# Tuning a helical minibinder against an SRPBCC protein

The target is an SRPBCC family protein from Lolliginicoccus, or possibly one domain of it. The binding site consists of largely hydrophobic helical segments and nearby loops, with charged residues scattered around them.

Target sequence: MADTTYTVERTRTINAPAATVYAQIADLHAWRTWSPWENLDENLKREYSGPRMGAGARYAWSGNRKAGEGEMVITDAVEPTSITMSLAFTKPMKSTNELQFTIGEHGATSTVTWTMTGQQTLLTRATALFGGMNKILGKQFTQGLDRLAAVVETD

Starting binder, 68 residues: QLSEEEIVLLLGKGIKSGNPDAAKKIVKDIFKVQKKEDDSDDDDVKIGGLTEKQFIDIVEFFIILKNL

Predicted starting complex, target first:
């Protein structure tokens, strides 16, 4: 039985309270300060709707070939410990993915885990020649988590 | 007719090359083989539910994603 999904997961310790980290993730406007995908299209069309933070918050974008087109919706959120999102692309292809952030607080620091689950296709399987989706997206997750840490630790 | 495994390997080589023109050629060659063996009009050929144009767009996207 072939694996129908792939999972990418990265974890980072951040020297900030969980509530501070949570606020930066659960506010989709704030993603512009740390997202590894932010600078792909200087002319990106952005639309925000729903609550400012937490479940129901929605962000849609339309951009060039690098940025694609799609939306993110927060489907569940438990402040300050977890945020679950759907990530759906419409360009270059339709795909539906789940993102999850979990935040564990340990004294003055937080451990943040970013997980994505997506569907295997011929094209995602093709990435196996250079480490698979886990290596490609994992590098981006690490960059994003590093930027997130930089933002929240400068307080 | 190319097997699914052969298609996956060819696509992977195209993406790994980092050259959009080389990857596009690989996609076109894959669809040329599948069309010839199917004896159908080229408008009918899909692989994994996707057209040649869709494959080209996605391969280019993966080249970009790989290089971020």
């Amino acid at each position: 039985m072939a694996d129908t999904t792939y999972t990418v997961e990265r974890t980072r310790t951040i020297n900030a309270p969980a509530a501070t980290v949570y606020a930066q993730i659960a506010d989709l406007h704030a993603w512009r300060t740390w997202s590894p995908w932010e600078n792909l299209d200087e002319n990106l069309k952005r639309e925000y709707s729903g609550p400012r933070m937490g479940a129901g918050a929605r962000y849609a974008w339309s951009g060039n070939r690098k940025a694609g087109e799609g939306e993110m919706v927060i489907t569940d959120a438990v402040e300050p410990t977890s945020i679950t999102m759907s990530l759906a692309f419409t360009k270059p292809m339709k795909s539906t993915n789940e993102l999850q952030f979990t935040i564990g607080e340990h004294g003055a620091t937080s451990t943040v885990t970013w997980t994505m689950t997506g569907q295997q296709t011929l094209l995602t399987r093709a990435t196996a020649l250079f480490g698979g989706m886990n290596k490609i997206l994992g590098k981006q997750f690490t960059q994003g988590l590093d930027r997130l840490a930089a933002v929240v630790e400068t307080d | 007719q190319l097997s699914e495994e052969e298609i996956v390997l060819l696509l992977g080589k195209g993406i790994k090359s980092g050259n959009p023109d080389a990857a596009k050629k690989i996609v076109k060659d894959i669809f040329k083989v599948q069309k010839k063996e199917d004896d159908s009009d080229d408008d009918d050929v899909k692989i994994g539910g996707l057209t040649e144009k869709q494959f080209i767009d996605i391969v280019e996207f993966f080249i970009i994603l790989k290089n971020l």

The binder approached mainly through helices 1 and 3. Structures and binding effects here are all a prediction model's estimates, with nothing measured. Each variant was built on and compared with the baseline, the best design so far. Mutations always refer to the binder.

## Gly12→Met, Val59→Leu and Phe61→Trp

Gly12 grazed target Ala126, Leu129 and Phe130, Val59 grazed Leu123, and Phe61 lay against Pro92. Predicted affinity declined, so the starting design remained the baseline.

All the new side chains found partners, and Trp61 hydrogen-bonded to the target's Lys66 backbone. However, binder Asp57 lost its salt bridge to target Arg65, and Leu65 left target Ile136. The added bulk may have displaced existing contacts.

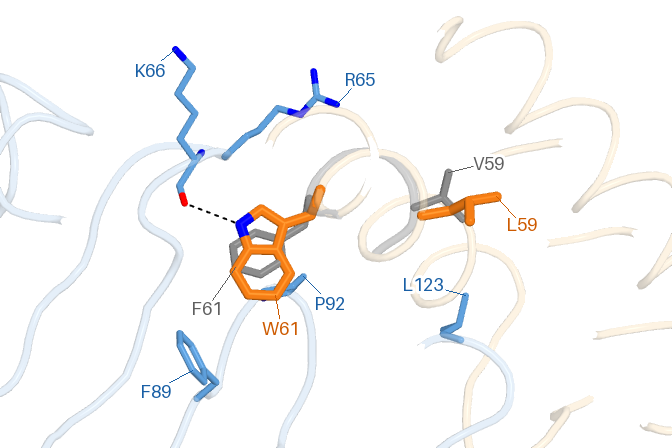
Phe61→Trp and Val59→Leu with target Lys66, Pro92 and Leu123, showing old side chains in gray, new ones in orange and target residues in blue. Only one of the repeated predictions is pictured each time, with dashes for its possible hydrogen bonds; the description keeps to bonds found in a majority of the models.

## Gly12→Ala, Ile58→Gln and Lys66→Asp

Gly12 offered little contact, Ile58 touched target Pro92, Met93 and Leu123, and binder Lys66 rested on target Phe130. With these mutations, the model held the target more tightly, and they entered the baseline.

Ala12 settled against target Ala126, Leu129 and Phe130, Gln58 kept Met93 and Leu123, and Asp66 met Ile136. Alanine plausibly filled a small gap while favoring the helix, though its share of the gain was not isolated.

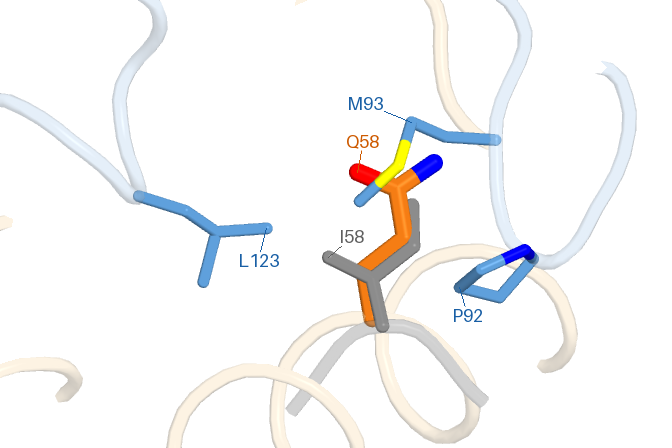
Ile58→Gln with target Pro92, Met93 and Leu123.

## Leu11→Ile, Gln58→Phe and Phe62→Tyr

Leu11 touched target Leu122 and Leu123, Gln58 touched Met93 and Leu123, and Phe62 sat among Leu123, Thr124, Thr127 and Met133. The changes loosened the predicted grip and were dropped.

Ile11 shifted to target Ala126. Phe58 reached into Phe62's former patch, while Tyr62 moved toward target Ile136 and hydrogen-bonded to the Gly132 backbone. The rings may have competed for space.

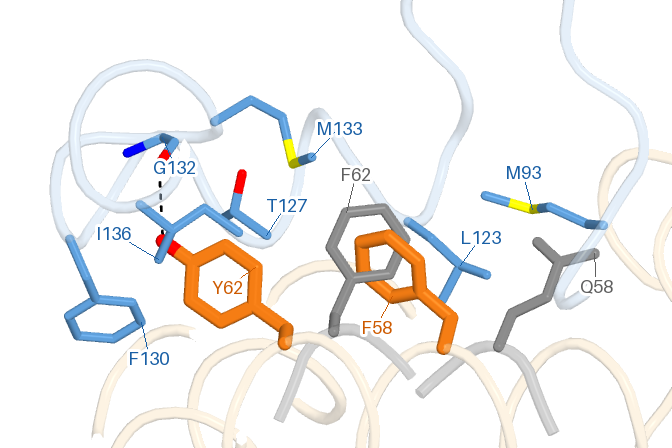
Phe62→Tyr and Gln58→Phe with target Leu123, Thr127, Gly132 and Met133.

## Lys16→Met, Gln58→Phe and Leu68→Gln

Lys16 leaned on target Phe130, and Gln58 on Met93 and Leu123. Terminal Leu68 touched target Leu40 and Gln140, with a backbone hydrogen bond to Lys139. Computed affinity fell far below the baseline.

Met16 and Phe58 kept the same partners, but Gln68 only brushed target Gln140. Losing the terminal anchor was the most visible explanation.

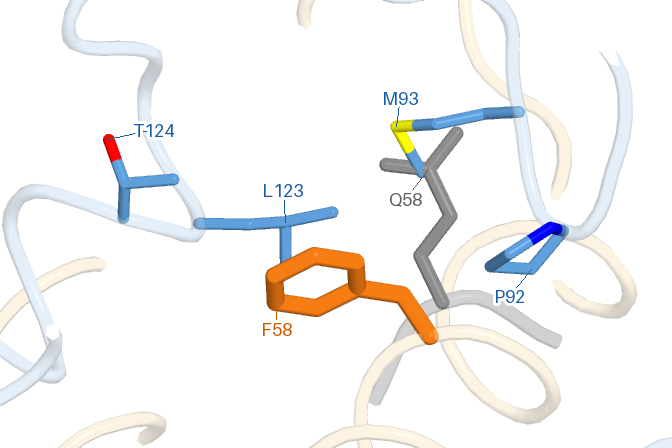
Gln58→Phe with target Pro92, Met93, Leu123 and Thr124.

## Val8→Gln, Ile15→Ala and Gln58→Trp

Val8 contacted target Ala126, Ile15 contacted Phe130, and Gln58 contacted Met93 and Leu123. If adopted, this set was expected to hold the target far more weakly.

No reliable pose emerged, so contacts could not explain the result. Reduced hydrophobic packing on helix 1 and crowding by tryptophan were both possible.

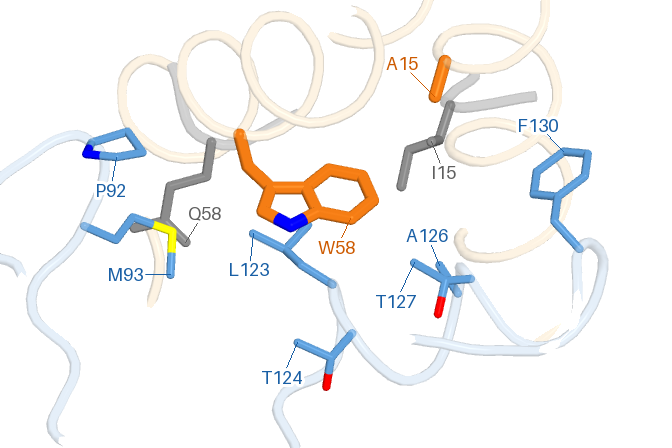
Gln58→Trp and Ile15→Ala with target Met93, Leu123 and Phe130.

## Phe62→Gln and Leu68→Phe

Phe62 occupied the patch between target Leu123 and Met133, while Leu68 fastened the terminus by Leu40, Lys139 and Gln140. Replacing them greatly loosened the modelled grip.

Gln62 retained only target Thr127, and Phe68 only Leu40, without the backbone hydrogen bond. A polar amide probably covered the hydrophobic patch poorly, and the terminal ring may have fitted badly.

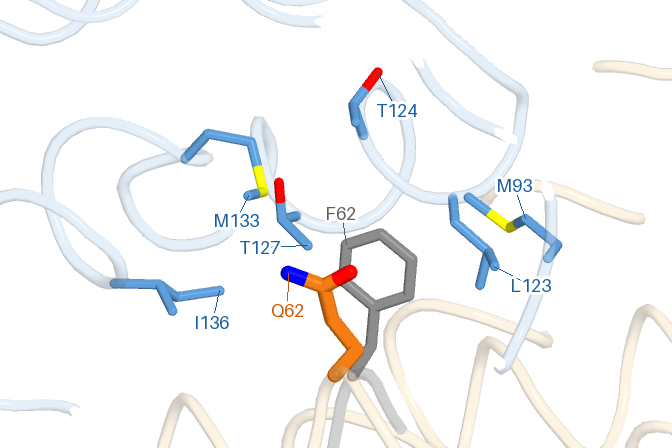
Phe62→Gln with target Leu123, Thr124, Thr127 and Met133.

## Ile7→Lys, Leu11→Val and Ile64→Leu

Ile7 had no consistent partner, Leu11 touched target Leu122 and Leu123, and Ile64 touched Lys66. Predicted affinity declined, and the baseline stood.

Lys7 reached target Leu122, Val11 added Ala126, and Leu64 kept Lys66, although Glu4 slipped off Leu122. These contacts did not clearly account for the decline.

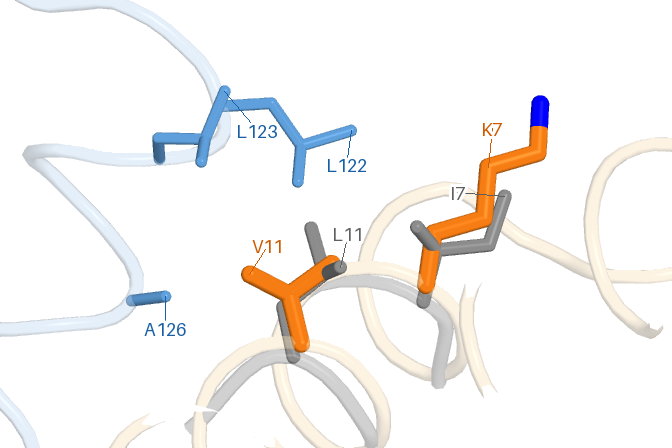
Leu11→Val and Ile7→Lys with target Leu122, Leu123 and Ala126.

## Val8→Ile and Lys13→Ile

Val8 touched only target Ala126, and Lys13 made no lasting contact. With both isoleucines, the target was predicted to be held more tightly, making this the new baseline.

Ile8 spanned target Leu122, Arg125 and Ala126, while Ile13 still had no steady partner. The extra carbon at position 8 likely improved packing, but an indirect effect from position 13 could not be excluded.

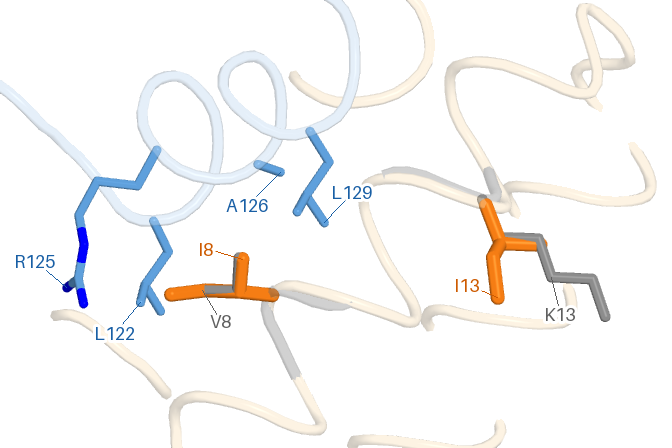
Val8→Ile and Lys13→Ile with target Leu122, Arg125, Ala126 and Leu129.

## Phe55→Leu and Ile64→Thr

Phe55 lay against target Leu122 and Leu123, and Ile64 against Lys66. The substitutions tightened the computed grip and were carried forward.

Leu55 only skimmed target Leu123, and Thr64 kept Lys66. Binder Asp57 regained its salt bridge to target Arg65, although binder Lys53 also came near that positive charge. Smaller side chains may have let helix 3 seat better.

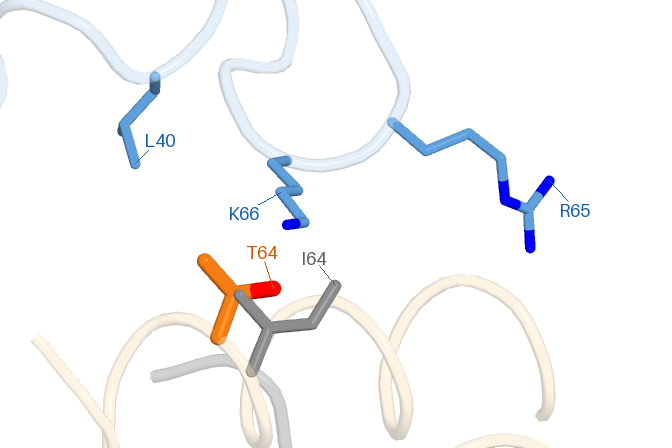
Ile64→Thr with target Leu40, Arg65 and Lys66.

## Lys16→Leu, Phe61→Asn and Leu65→Phe

Lys16 touched target Phe130, and Phe61 now covered Lys66, Phe89, Pro92 and Met93. Leu65 contacted target Ile136 and Leu137, with a backbone hydrogen bond to Gln140. Predicted affinity dropped steeply.

The model could not place this variant confidently. Swapping the broad ring at position 61 for a small amide was a plausible but unconfirmed cause.

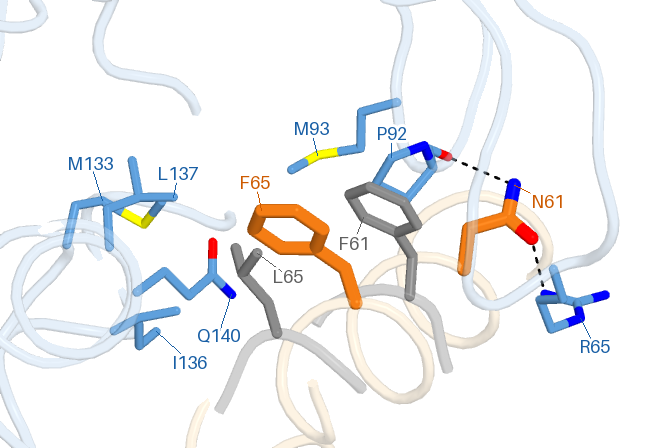
Phe61→Asn and Leu65→Phe with target Pro92, Met93, Ile136 and Leu137.

## Ile15→Phe and Leu68→Glu

Ile15 rested on target Phe130, and Leu68 supplied the terminal anchor. This pair left the target much more weakly held in the model.

Phe15 added target Leu123, Ala126 and Thr127, but Glu68 kept only Leu40, and binder Leu65 lost target Leu137. As with glutamine and phenylalanine at position 68, the backbone hydrogen bond vanished, suggesting that leucine's shape helped position the terminus.

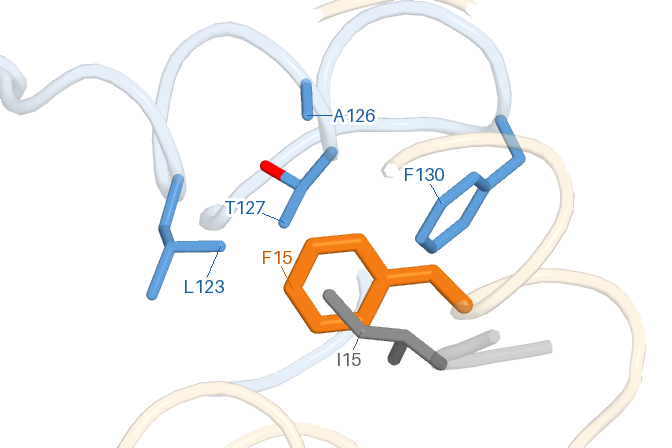
Ile15→Phe with target Leu123, Ala126, Thr127 and Phe130.

## Ile8→Val and Phe62→Val

Ile8 spanned target Leu122, Arg125 and Ala126, and Phe62 filled its patch around Thr127. Shortening both loosened the predicted grip sharply.

Val8 lost target Arg125, and Val62 merely brushed Thr127 and Ile136. Since earlier baselines had tolerated Val8, the missing ring was the likelier main cause.

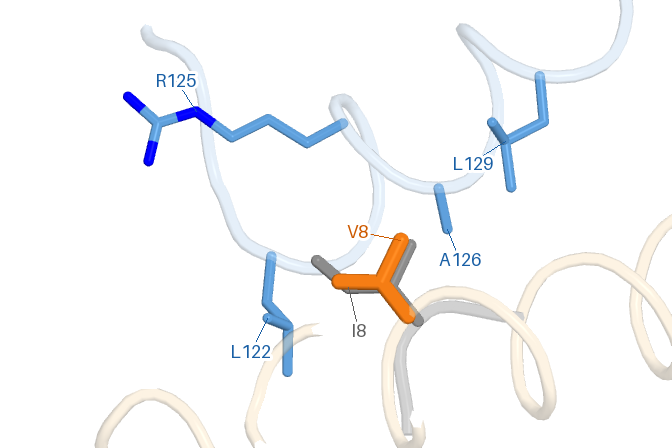
Ile8→Val with target Leu122, Arg125, Ala126 and Leu129.

## Glu4→Ile, Phe62→Ile and Asp66→Ser

Glu4 formed a salt bridge with target Arg125, Phe62 held its usual patch, and Asp66 grazed Phe130 and Ile136. Modelled affinity showed a large decline.

Ile4 traded the salt bridge for contact with target Leu122, Ile62 retained only Leu123, and Ser66 met Ile136. Hydrophobicity alone seemed insufficient at position 62, although the lost charge pair could also have contributed.

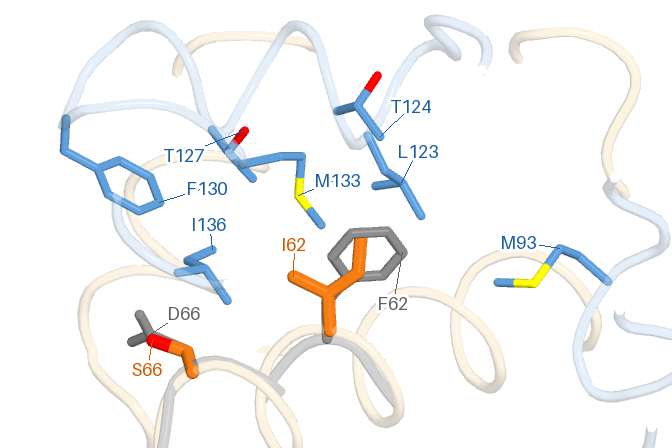
Phe62→Ile and Asp66→Ser with target Leu123, Thr127, Met133 and Ile136.

## Ile15→Trp and Glu60→Gln

Ile15 touched target Phe130, and Glu60 paired with Arg65. With these replacements, the expected hold on the target was far weaker.

Trp15 extended to target Thr127 and Ile136, while neutral Gln60 hardly reached Arg65. Binder Leu9, Gln58 and Phe61 also shed contacts. Both the broken salt bridge and the ring's bulk may have mattered.

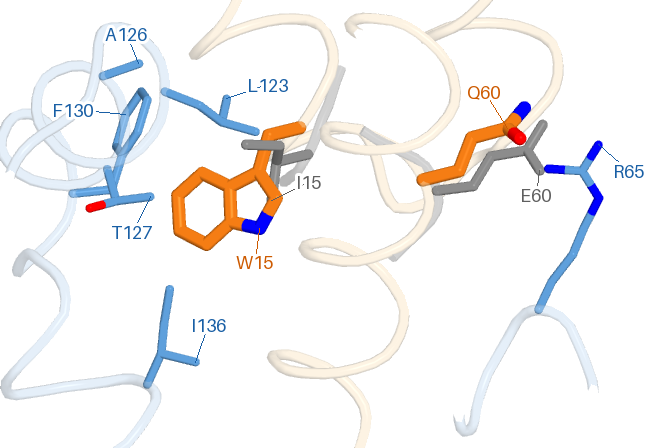
Ile15→Trp and Glu60→Gln with target Arg65, Thr127, Phe130 and Ile136.

## Ile15→Ser and Asp57→Leu

Ile15 sat on target Phe130, and Asp57 supplied the other salt bridge to Arg65. Altering them greatly loosened the computed grip.

Ser15 still touched target Phe130, presumably covering less of it, and Leu57 only grazed Arg65 and Pro92. Smaller and larger residues at position 15 had now both fared poorly, hinting at a size preference, though always alongside other mutations.

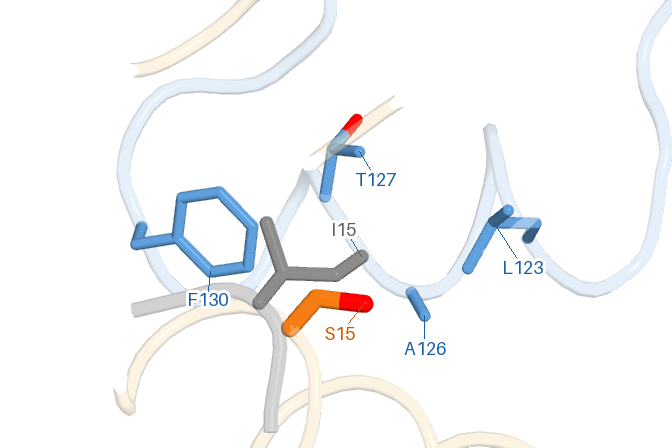
Ile15→Ser with target Leu123, Ala126, Thr127 and Phe130.

## Leu11→Ile and Leu65→Phe

Leu11 touched target Leu122, while Leu65 contacted Ile136, Leu137 and, through a backbone hydrogen bond, Gln140. Predicted affinity was about unchanged, so the baseline stayed.

Ile11 added target Ala126. Phe65 kept the hydrogen bond and added packing against target Met133 and Gln140. Both substitutions appeared tolerated, which made Phe65 an unlikely sole cause of the earlier steep drop.

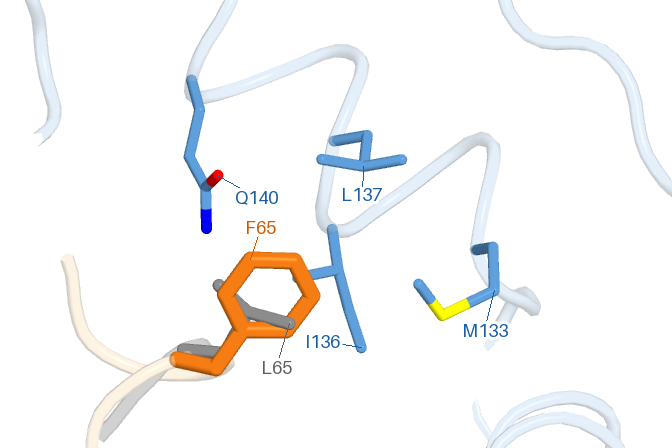
Leu65→Phe with target Met133, Ile136, Leu137 and Gln140.

## The final design and what the target favors

The best design combined Val8→Ile, Gly12→Ala, Lys13→Ile, Phe55→Leu, Ile58→Gln, Ile64→Thr and Lys66→Asp. It was predicted to bind far better than the start, with a confidently modelled interface.

Final sequence: QLSEEEIILLLAIGIKSGNPDAAKKIVKDIFKVQKKEDDSDDDDVKIGGLTEKQLIDQVEFFITLDNL

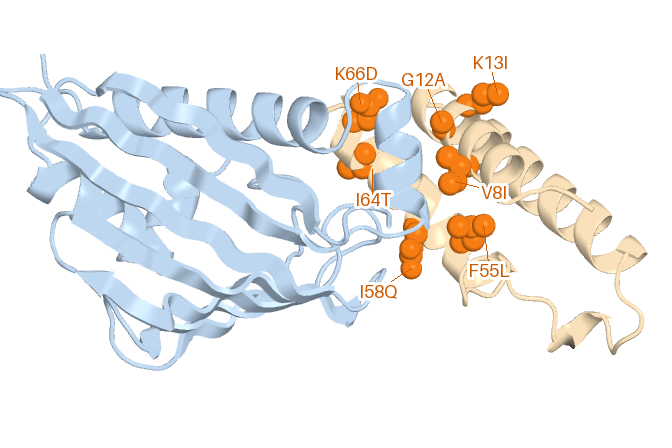
The whole final complex, with the target pale blue, the binder pale orange and side chains that differ from the start as orange spheres.

Because mutations came in groups, individual preferences remain inferences. On helix 1, the predictions favored Ile8 against target Leu122, Arg125 and Ala126, a small Ala12 against Ala126, Leu129 and Phe130, and a medium-sized hydrophobic Ile15 on Phe130.

On helix 3, they favored Phe61 over target Pro92 and Met93, Phe62 between Leu123 and Met133, and leucine or phenylalanine at position 65 against Ile136 and Leu137. Terminal Leu68 suited target Leu40 and Gln140 while preserving the backbone hydrogen bond to Lys139. Acidic Glu4 complemented target Arg125, as Asp57 and Glu60 did Arg65.

The predictions argued against removing those acids, replacing Phe61, Phe62, Ile15 or Leu68, and putting an aromatic ring at position 58. Larger side chains often touched more of the target without improving predicted binding, so modest changes that preserved these anchors were the better-supported choice.